User: Which surface of the target does this minibinder cover? The target is a bacterial cytokinin riboside 5'-monophosphate phosphoribohydrolase.

Target: MSGIPSRPARICVYCGSNVGASPAFRDAAHALGEAMARRGITLVYGGGQVGLMGVVADAALAAGGEVIGVITDQLVGAEVAHRGLSALEVVPDMHQRKARFEQLSDGFIALPGGFGTVEEVVELLTWNQLGIVRKPVVLLDVERYWSHVFDWMDHAVSAGFVRHSHRMMAQRAHTADEALALALAPAPETPNKWLDRDTGQVPVIPGPATPRPGGA

Starting binder: GKVEPDITLELEKGLDNLIMVVIRKKGPFTREDVLLVIKVLEEKIKKLKGKNRKILIRVKRVVKTMLLQ

Here is the predicted structure of the unmutated complex.
């Protein structure tokens, strides 16, 4: 007899509390929420009604999807909890909120957003680098919104602060379907940051060398 | 536990023994649902002390935002 039936996939979406300057941002959030619901993928997000957060949640709900919101009262003045939530999880602080996003989710997609969105992306990339988690992280690159962040990551590799194999954990997509495919696939395989140093051994499959700095 | 046939409210342990609250509902929360959850929270708050009581007060603040338009 087979084991316990698997639950629907859960994908956490990080995104802005504003809609941004371009209608393309709103259109991408809508397409993502709709595609998630049509595929039976549970949306995990910050639980709010405004900005791109509201757009993705509304789209998922309108298409019949399940939506989990993770909220802390630290943001009550800025966030209004969405009534459409299938589950409202209230956590005591921002640290537990971010940890709970990871615990609930099989993969992560970032829509455009501000500092909080970038913080969430980078923290999760760091957790993957350290081997704390092994889950895909996908940046949905609407109108090249993420180009400068990818440029910074590439620069960090050339400057010797990030291994190329770890930089490749940040995946780029251009459509909702591409983002979901990447977020549902296994995370890219990388060496744990600490294991190669601790053993002192030459890696069996060495990662790419740090690229040579351009013109530096 | 159950608040209504289609609403449950559960307390779960988070990091550092801090408590989180999970409220689940099949279908959207109506205004009546929100008011009922608030009433249940108020009853639980009366029976708690210390950190757990403060946590449920914070949960109530979050749930109250569902009444905003």
């Amino acid at each position: 007899m087979s084991g316990i039936p698997s639950r629907p996939a859960r994908i956490c979406v990080y995104c802005g509390s504003n809609v941004g300057a371009s209608p393309a941002f709103r259109d991408a959030a809508h397409a993502l929420g709709e595609a998630m619901a049509r595929r039976g993928i549970t949306l995990v997000y910050g639980g709010g009604q405004v900005g791109l957060m509201g757009v993705v949640a509304d789209a998922a709900l309108a298409a019949g999807g399940e939506v989990i919101g993770v909220i802390t009262d630290q943001l009550v003045g800025a966030e209004v909890a969405h009534r459409g939530l299938s589950a409202l999880e209230v956590v005591p602080d921002m640290h537990q909120r971010k940890a709970r996003f990871e615990q609930l989710s099989d993969g992560f997609i970032a829509l455009p957003g501000g500092f909080g969105t970038v913080e969430e992306v980078v923290e999760l990339l760091t957790w993957n680098q350290l081997g704390i988690v092994r889950k895909p992280v996908v940046l949905l690159d609407v109108e090249r919104y993420w180009s400068h962040v990818f440029d910074w990551m590439d620069h960090a590799v050339s400057a010797g602060f990030v291994r190329h194999s770890h930089r490749m954990m940040a995946q780029r997509a251009h459509t909702a379907d591409e983002a979901l495919a990447l977020a549902l696939a296994p995370a890219p395989e990388t060496p744990n940051k600490w294991l190669d140093r601790d053993t002192g051994q030459v890696p069996v499959i060495p990662g790419p060398a740090t690229p040579r700095p351009g013109g530096a | 536990g159950k608040v209504e046939p289609d609403i449950t409210l559960e307390l779960e342990k988070g990091l550092d023994n801090l408590i989180m609250v999970v409220i689940r509902k099949k279908g959207p929360f109506t205004r009546e649902d929100v008011l009922l959850v608030i009433k249940v929270l108020e009853e639980k708050i009366k029976k708690l002390k210390g950190k757990n009581r403060k946590i449920l007060i914070r949960v109530k603040r979050v749930v109250k935002t569902m009444l905003l338009q």

Expert: It covers an exposed strand of the target, Ala87 to Val91, with the loops and helices around it. The binder's third strand pairs with that strand through backbone hydrogen bonds, while its second helix lies across target Asp73, Val80 and Val90. All structures and outcomes here are computed, not measured, with effects on binding predicted by scoring modelled interfaces.

User: With the starting design as the baseline, what does Ile23Trp do in the binder's third strand?

Expert: It underperforms badly in silico. Binder Ile23 meets target Leu88 through both a backbone hydrogen bond and side-chain packing. With tryptophan, the prediction gives no reliable placement. The large ring may not fit where the strands meet, though that is an inference.

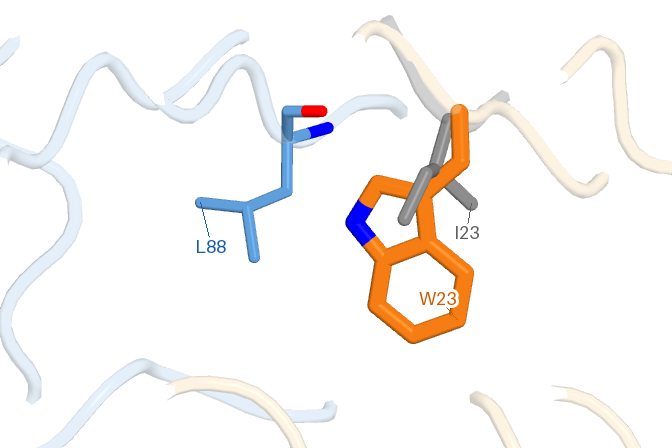
Ile23Trp beside target Leu88, with the old side chain gray, the new one orange and the target blue. The close-ups each come from a single predicted structure, whose polar contacts are dashed; the discussion ignores those that don't recur across predictions.

User: And Arg24Trp, one position along?

Expert: That variant comes out behind in the prediction. The arginine rests against target Ala87. Tryptophan keeps that contact and reaches target Ile68, but binder Ile23 loses its packing against target Leu88. The added hydrophobic contact seems to cost a more useful one next door.

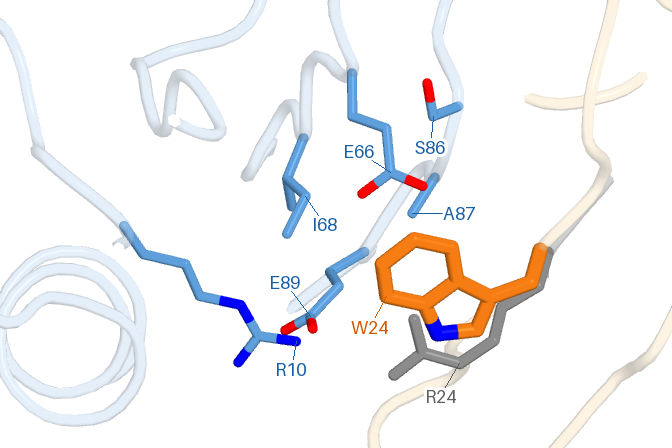
Arg24Trp with nearby target residues, including Ile68, Ala87 and Glu89.

User: What about Thr65Trp, in the second helix?

Expert: It is inferior by the score. The small, polar threonine touches target Val80 and hydrogen-bonds to the backbone of target Ala81. The variant cannot be placed with confidence, so crowding of this target loop is only a possible explanation.

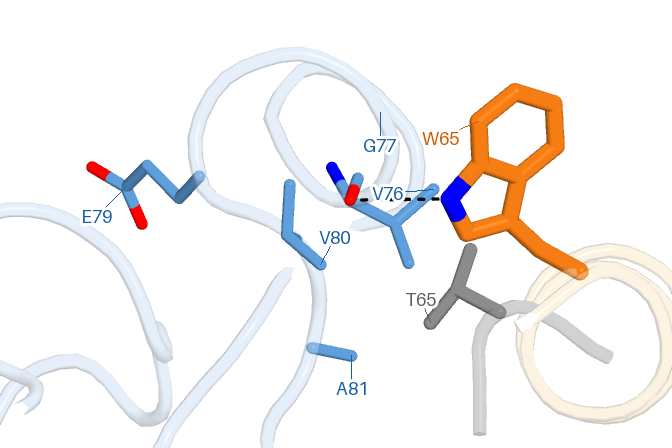
Thr65Trp near target Val76, Val80 and Ala81.

User: Back on the third strand, how does Val22Leu fare?

Expert: The prediction puts it far behind. Binder Val22 lies against target Glu89, and no dependable arrangement emerges for leucine. Valine branches right next to the backbone, which favors a strand, so the longer leucine may support the pairing less well.

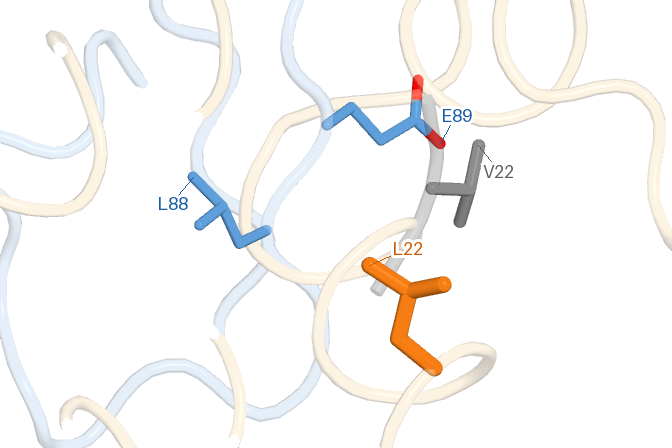
Val22Leu laid onto the baseline's pose, with target Leu88 and Glu89.

User: What happens with Ile23Leu?

Expert: This variant is far inferior by the score. The model no longer settles on a binding position, leaving the contacts with target Leu88 in doubt. Leucine matches isoleucine in size and is similarly hydrophobic, so bulk alone cannot explain both this and the tryptophan result. Isoleucine's particular branched shape probably matters.

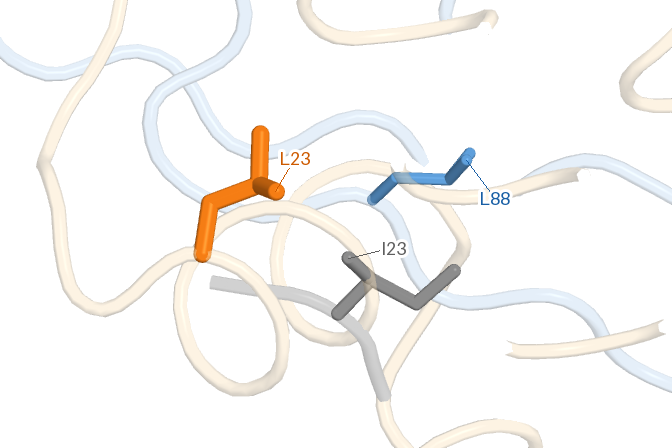
Ile23Leu superimposed on the baseline's pose, beside target Leu88.

User: And Ile55Phe, in the second helix?

Expert: It outperforms the baseline in silico by a wide margin. Isoleucine makes no consistent contact with the target, whereas phenylalanine lies against target Val90, Val91 and Pro92. The longer, flat side chain apparently reaches a hydrophobic patch that isoleucine misses. This variant becomes the baseline.

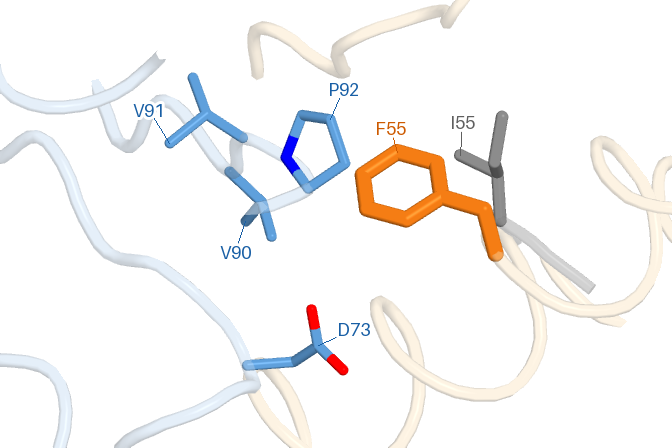
Ile55Phe with target Asp73, Val90, Val91 and Pro92.

User: How does Lys25Arg, in the third strand, compare with that?

Expert: It underperforms in silico. Both residues are positive, and both make the backbone hydrogen bond to target Ser86. Elsewhere, binder Met20 loses contact with target Glu89, and binder Thr65 loses its bond to target Ala81. The binder may sit a little differently, but the local contact does not explain why.

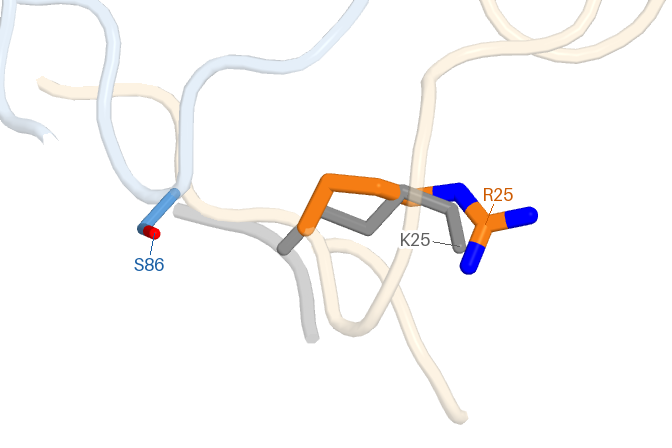
Lys25Arg next to target Ser86.

User: What does Ile23Gln do?

Expert: It comes out far behind in the prediction, with no trustworthy model of the complex. Polar, flexible glutamine is presumably a poor partner for target Leu88. Like tryptophan and leucine, it also lacks isoleucine's branch next to the backbone, which could account for all three results.

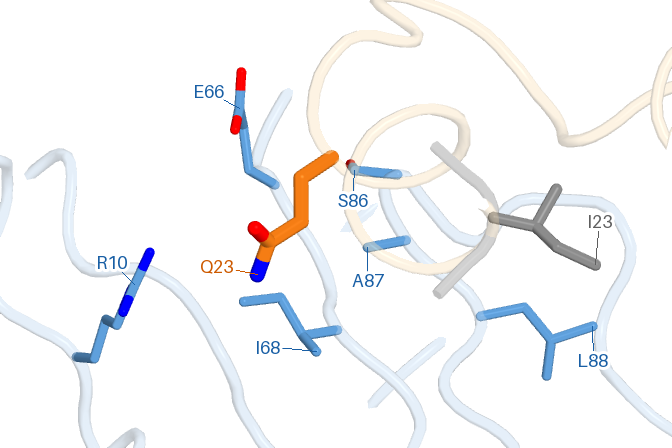
Ile23Gln overlaid on the baseline's pose, with target residues including Ser86, Ala87 and Leu88.

User: And Phe55Met?

Expert: The two are about level by the score. Methionine touches the same target residues, Val90, Val91 and Pro92, suggesting that the patch needs hydrophobic reach more than an aromatic ring. The baseline keeps Phe55.

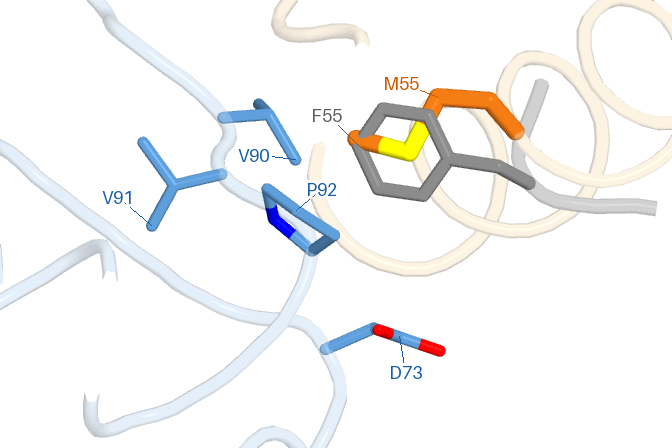
Phe55Met with target Asp73, Val90, Val91 and Pro92.

User: What about Met20Asn, in the third strand?

Expert: By the score, it is inferior. Binder Met20 spans target Glu89, Val91 and Arg100, while asparagine retains only Val91. A short, polar side chain probably cannot cover the valine and the hydrocarbon stems of those charged residues as methionine does.

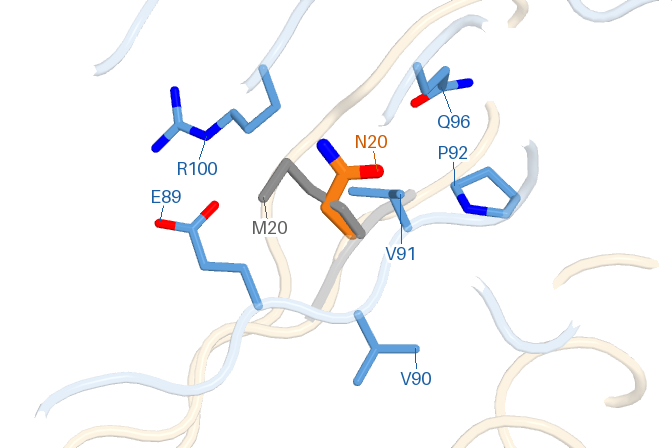
Met20Asn among target residues including Glu89, Val91 and Arg100.

User: In the first helix, how does Arg31Lys fare?

Expert: It roughly ties with the baseline in silico. Either side chain only grazes target Arg83, and both are positive, so any repulsion is likely to be similar. Arg31 stays in the binder.

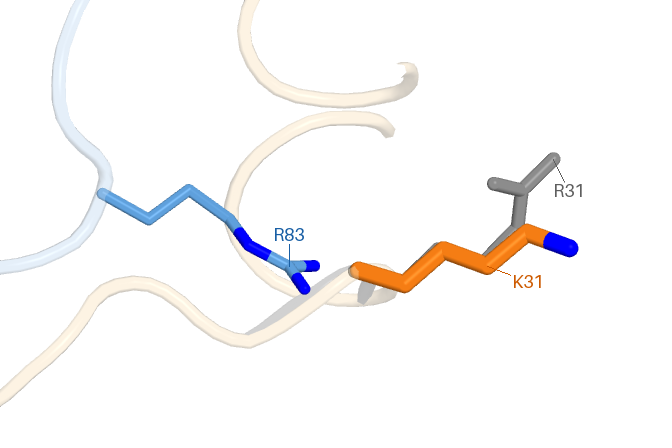
Arg31Lys near target Arg83.

User: And Val34Ile, in the same helix?

Expert: That one comes out ahead in the prediction. Valine scarcely reaches target Arg83, while isoleucine, one carbon larger, sits against it. Binder Arg24 loses its packing against target Ala87, and binder Thr65 its bond to target Ala81, but the new contact appears to outweigh both. Ile34 joins Phe55 in the baseline.

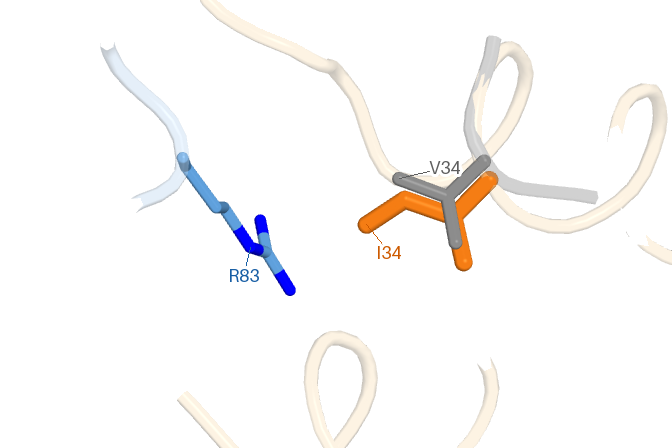
Val34Ile beside target Arg83.

User: What does Arg61Glu do in the second helix?

Expert: The prediction is essentially unchanged. Binder Arg61 forms a salt bridge with target Asp73 in the starting design, but has no persistent target contact in this baseline. Glutamate just brushes target Val76, and binder Phe55 gains a contact with target Asp73. Since reversing the charge matters so little, the position seems peripheral. The change is not kept.

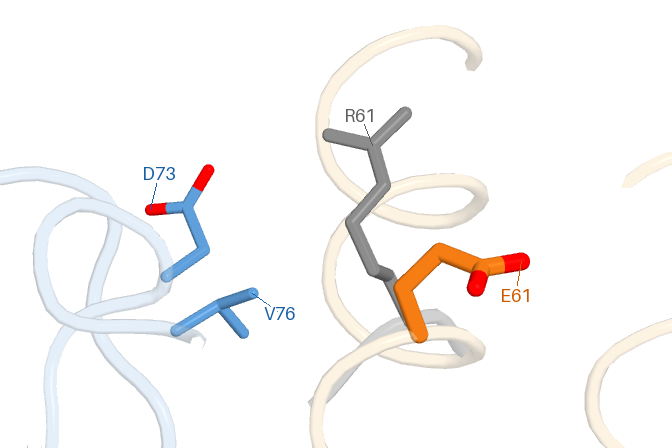
Arg61Glu with target Asp73 and Val76.

User: How about Ile19Pro, in the third strand?

Expert: It is superior by the score. Both residues make only glancing contact with target Pro92, so the contacts do not explain the gain. Proline restricts the backbone and might hold this part of the strand in a suitable shape. Pro19 is carried into the baseline.

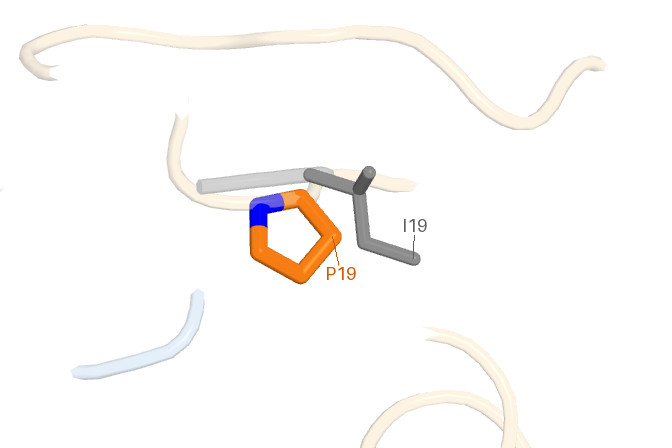
Ile19Pro, with no target residue close enough to be drawn.

User: And Arg24Ile?

Expert: It underperforms heavily in silico. In this baseline, the arginine only skims target Ser86 and Ala87. Isoleucine instead packs and pairs with target Leu88, the usual partner of binder Ile23, which now touches target Glu89. Binder Val22 gains a backbone bond to target Val90, and binder Lys26 one to target Ser86. Meanwhile, binder Leu15 loses its hold on target Gln96, and binder Leu18 leaves target Pro92.

This looks like the strand slipping by one residue. Together with the tryptophan result, it suggests that a hydrophobic side chain at position 24 disturbs the strand's alignment.

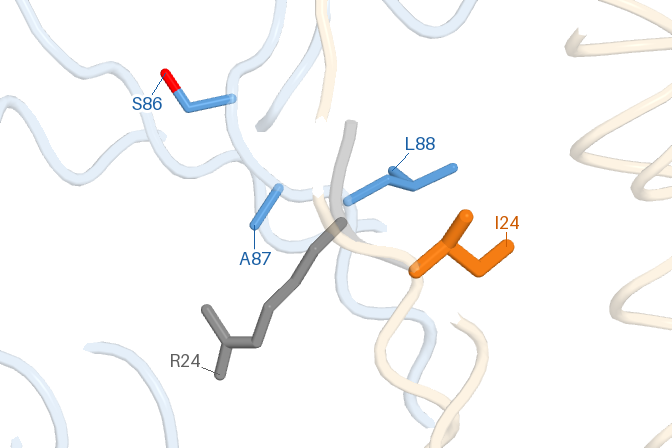
Arg24Ile with target Ser86, Ala87 and Leu88.

User: Which design is best overall?

Expert: The variant combining Ile19Pro, Val34Ile and Ile55Phe. It comes out far ahead of the start in the prediction, and its interface is modelled with confidence.

Final binder: GKVEPDITLELEKGLDNLPMVVIRKKGPFTREDILLVIKVLEEKIKKLKGKNRKFLIRVKRVVKTMLLQ

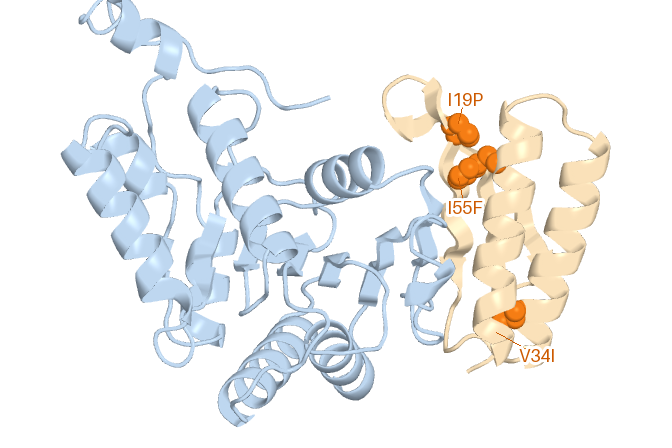
The whole final complex, with the target pale blue, the binder pale orange and the side chains that differ from the start as orange spheres.

User: So what does this target want from a binder?

Expert: The predictions favor a well-aligned strand, with binder Val21, Ile23 and Lys25 making backbone bonds to target Val90, Leu88 and Ser86. Along it, they prefer side chains that branch next to the backbone at Val22 and Ile23, a long nonpolar one at Met20, and proline at 19. From the helices, they favor phenylalanine or methionine at 55 to cover target Val90 to Pro92, and isoleucine at 34 to reach target Arg83. Binder positions 31 and 61 tolerate the changes tried.

The predictions count against leucine at binder position 22, replacing Ile23, hydrophobic residues at 24, a short polar residue at 20, arginine at 25 and tryptophan at 65. Extra hydrophobic contact is expected to help where it fills a gap and leaves the strand pairing intact.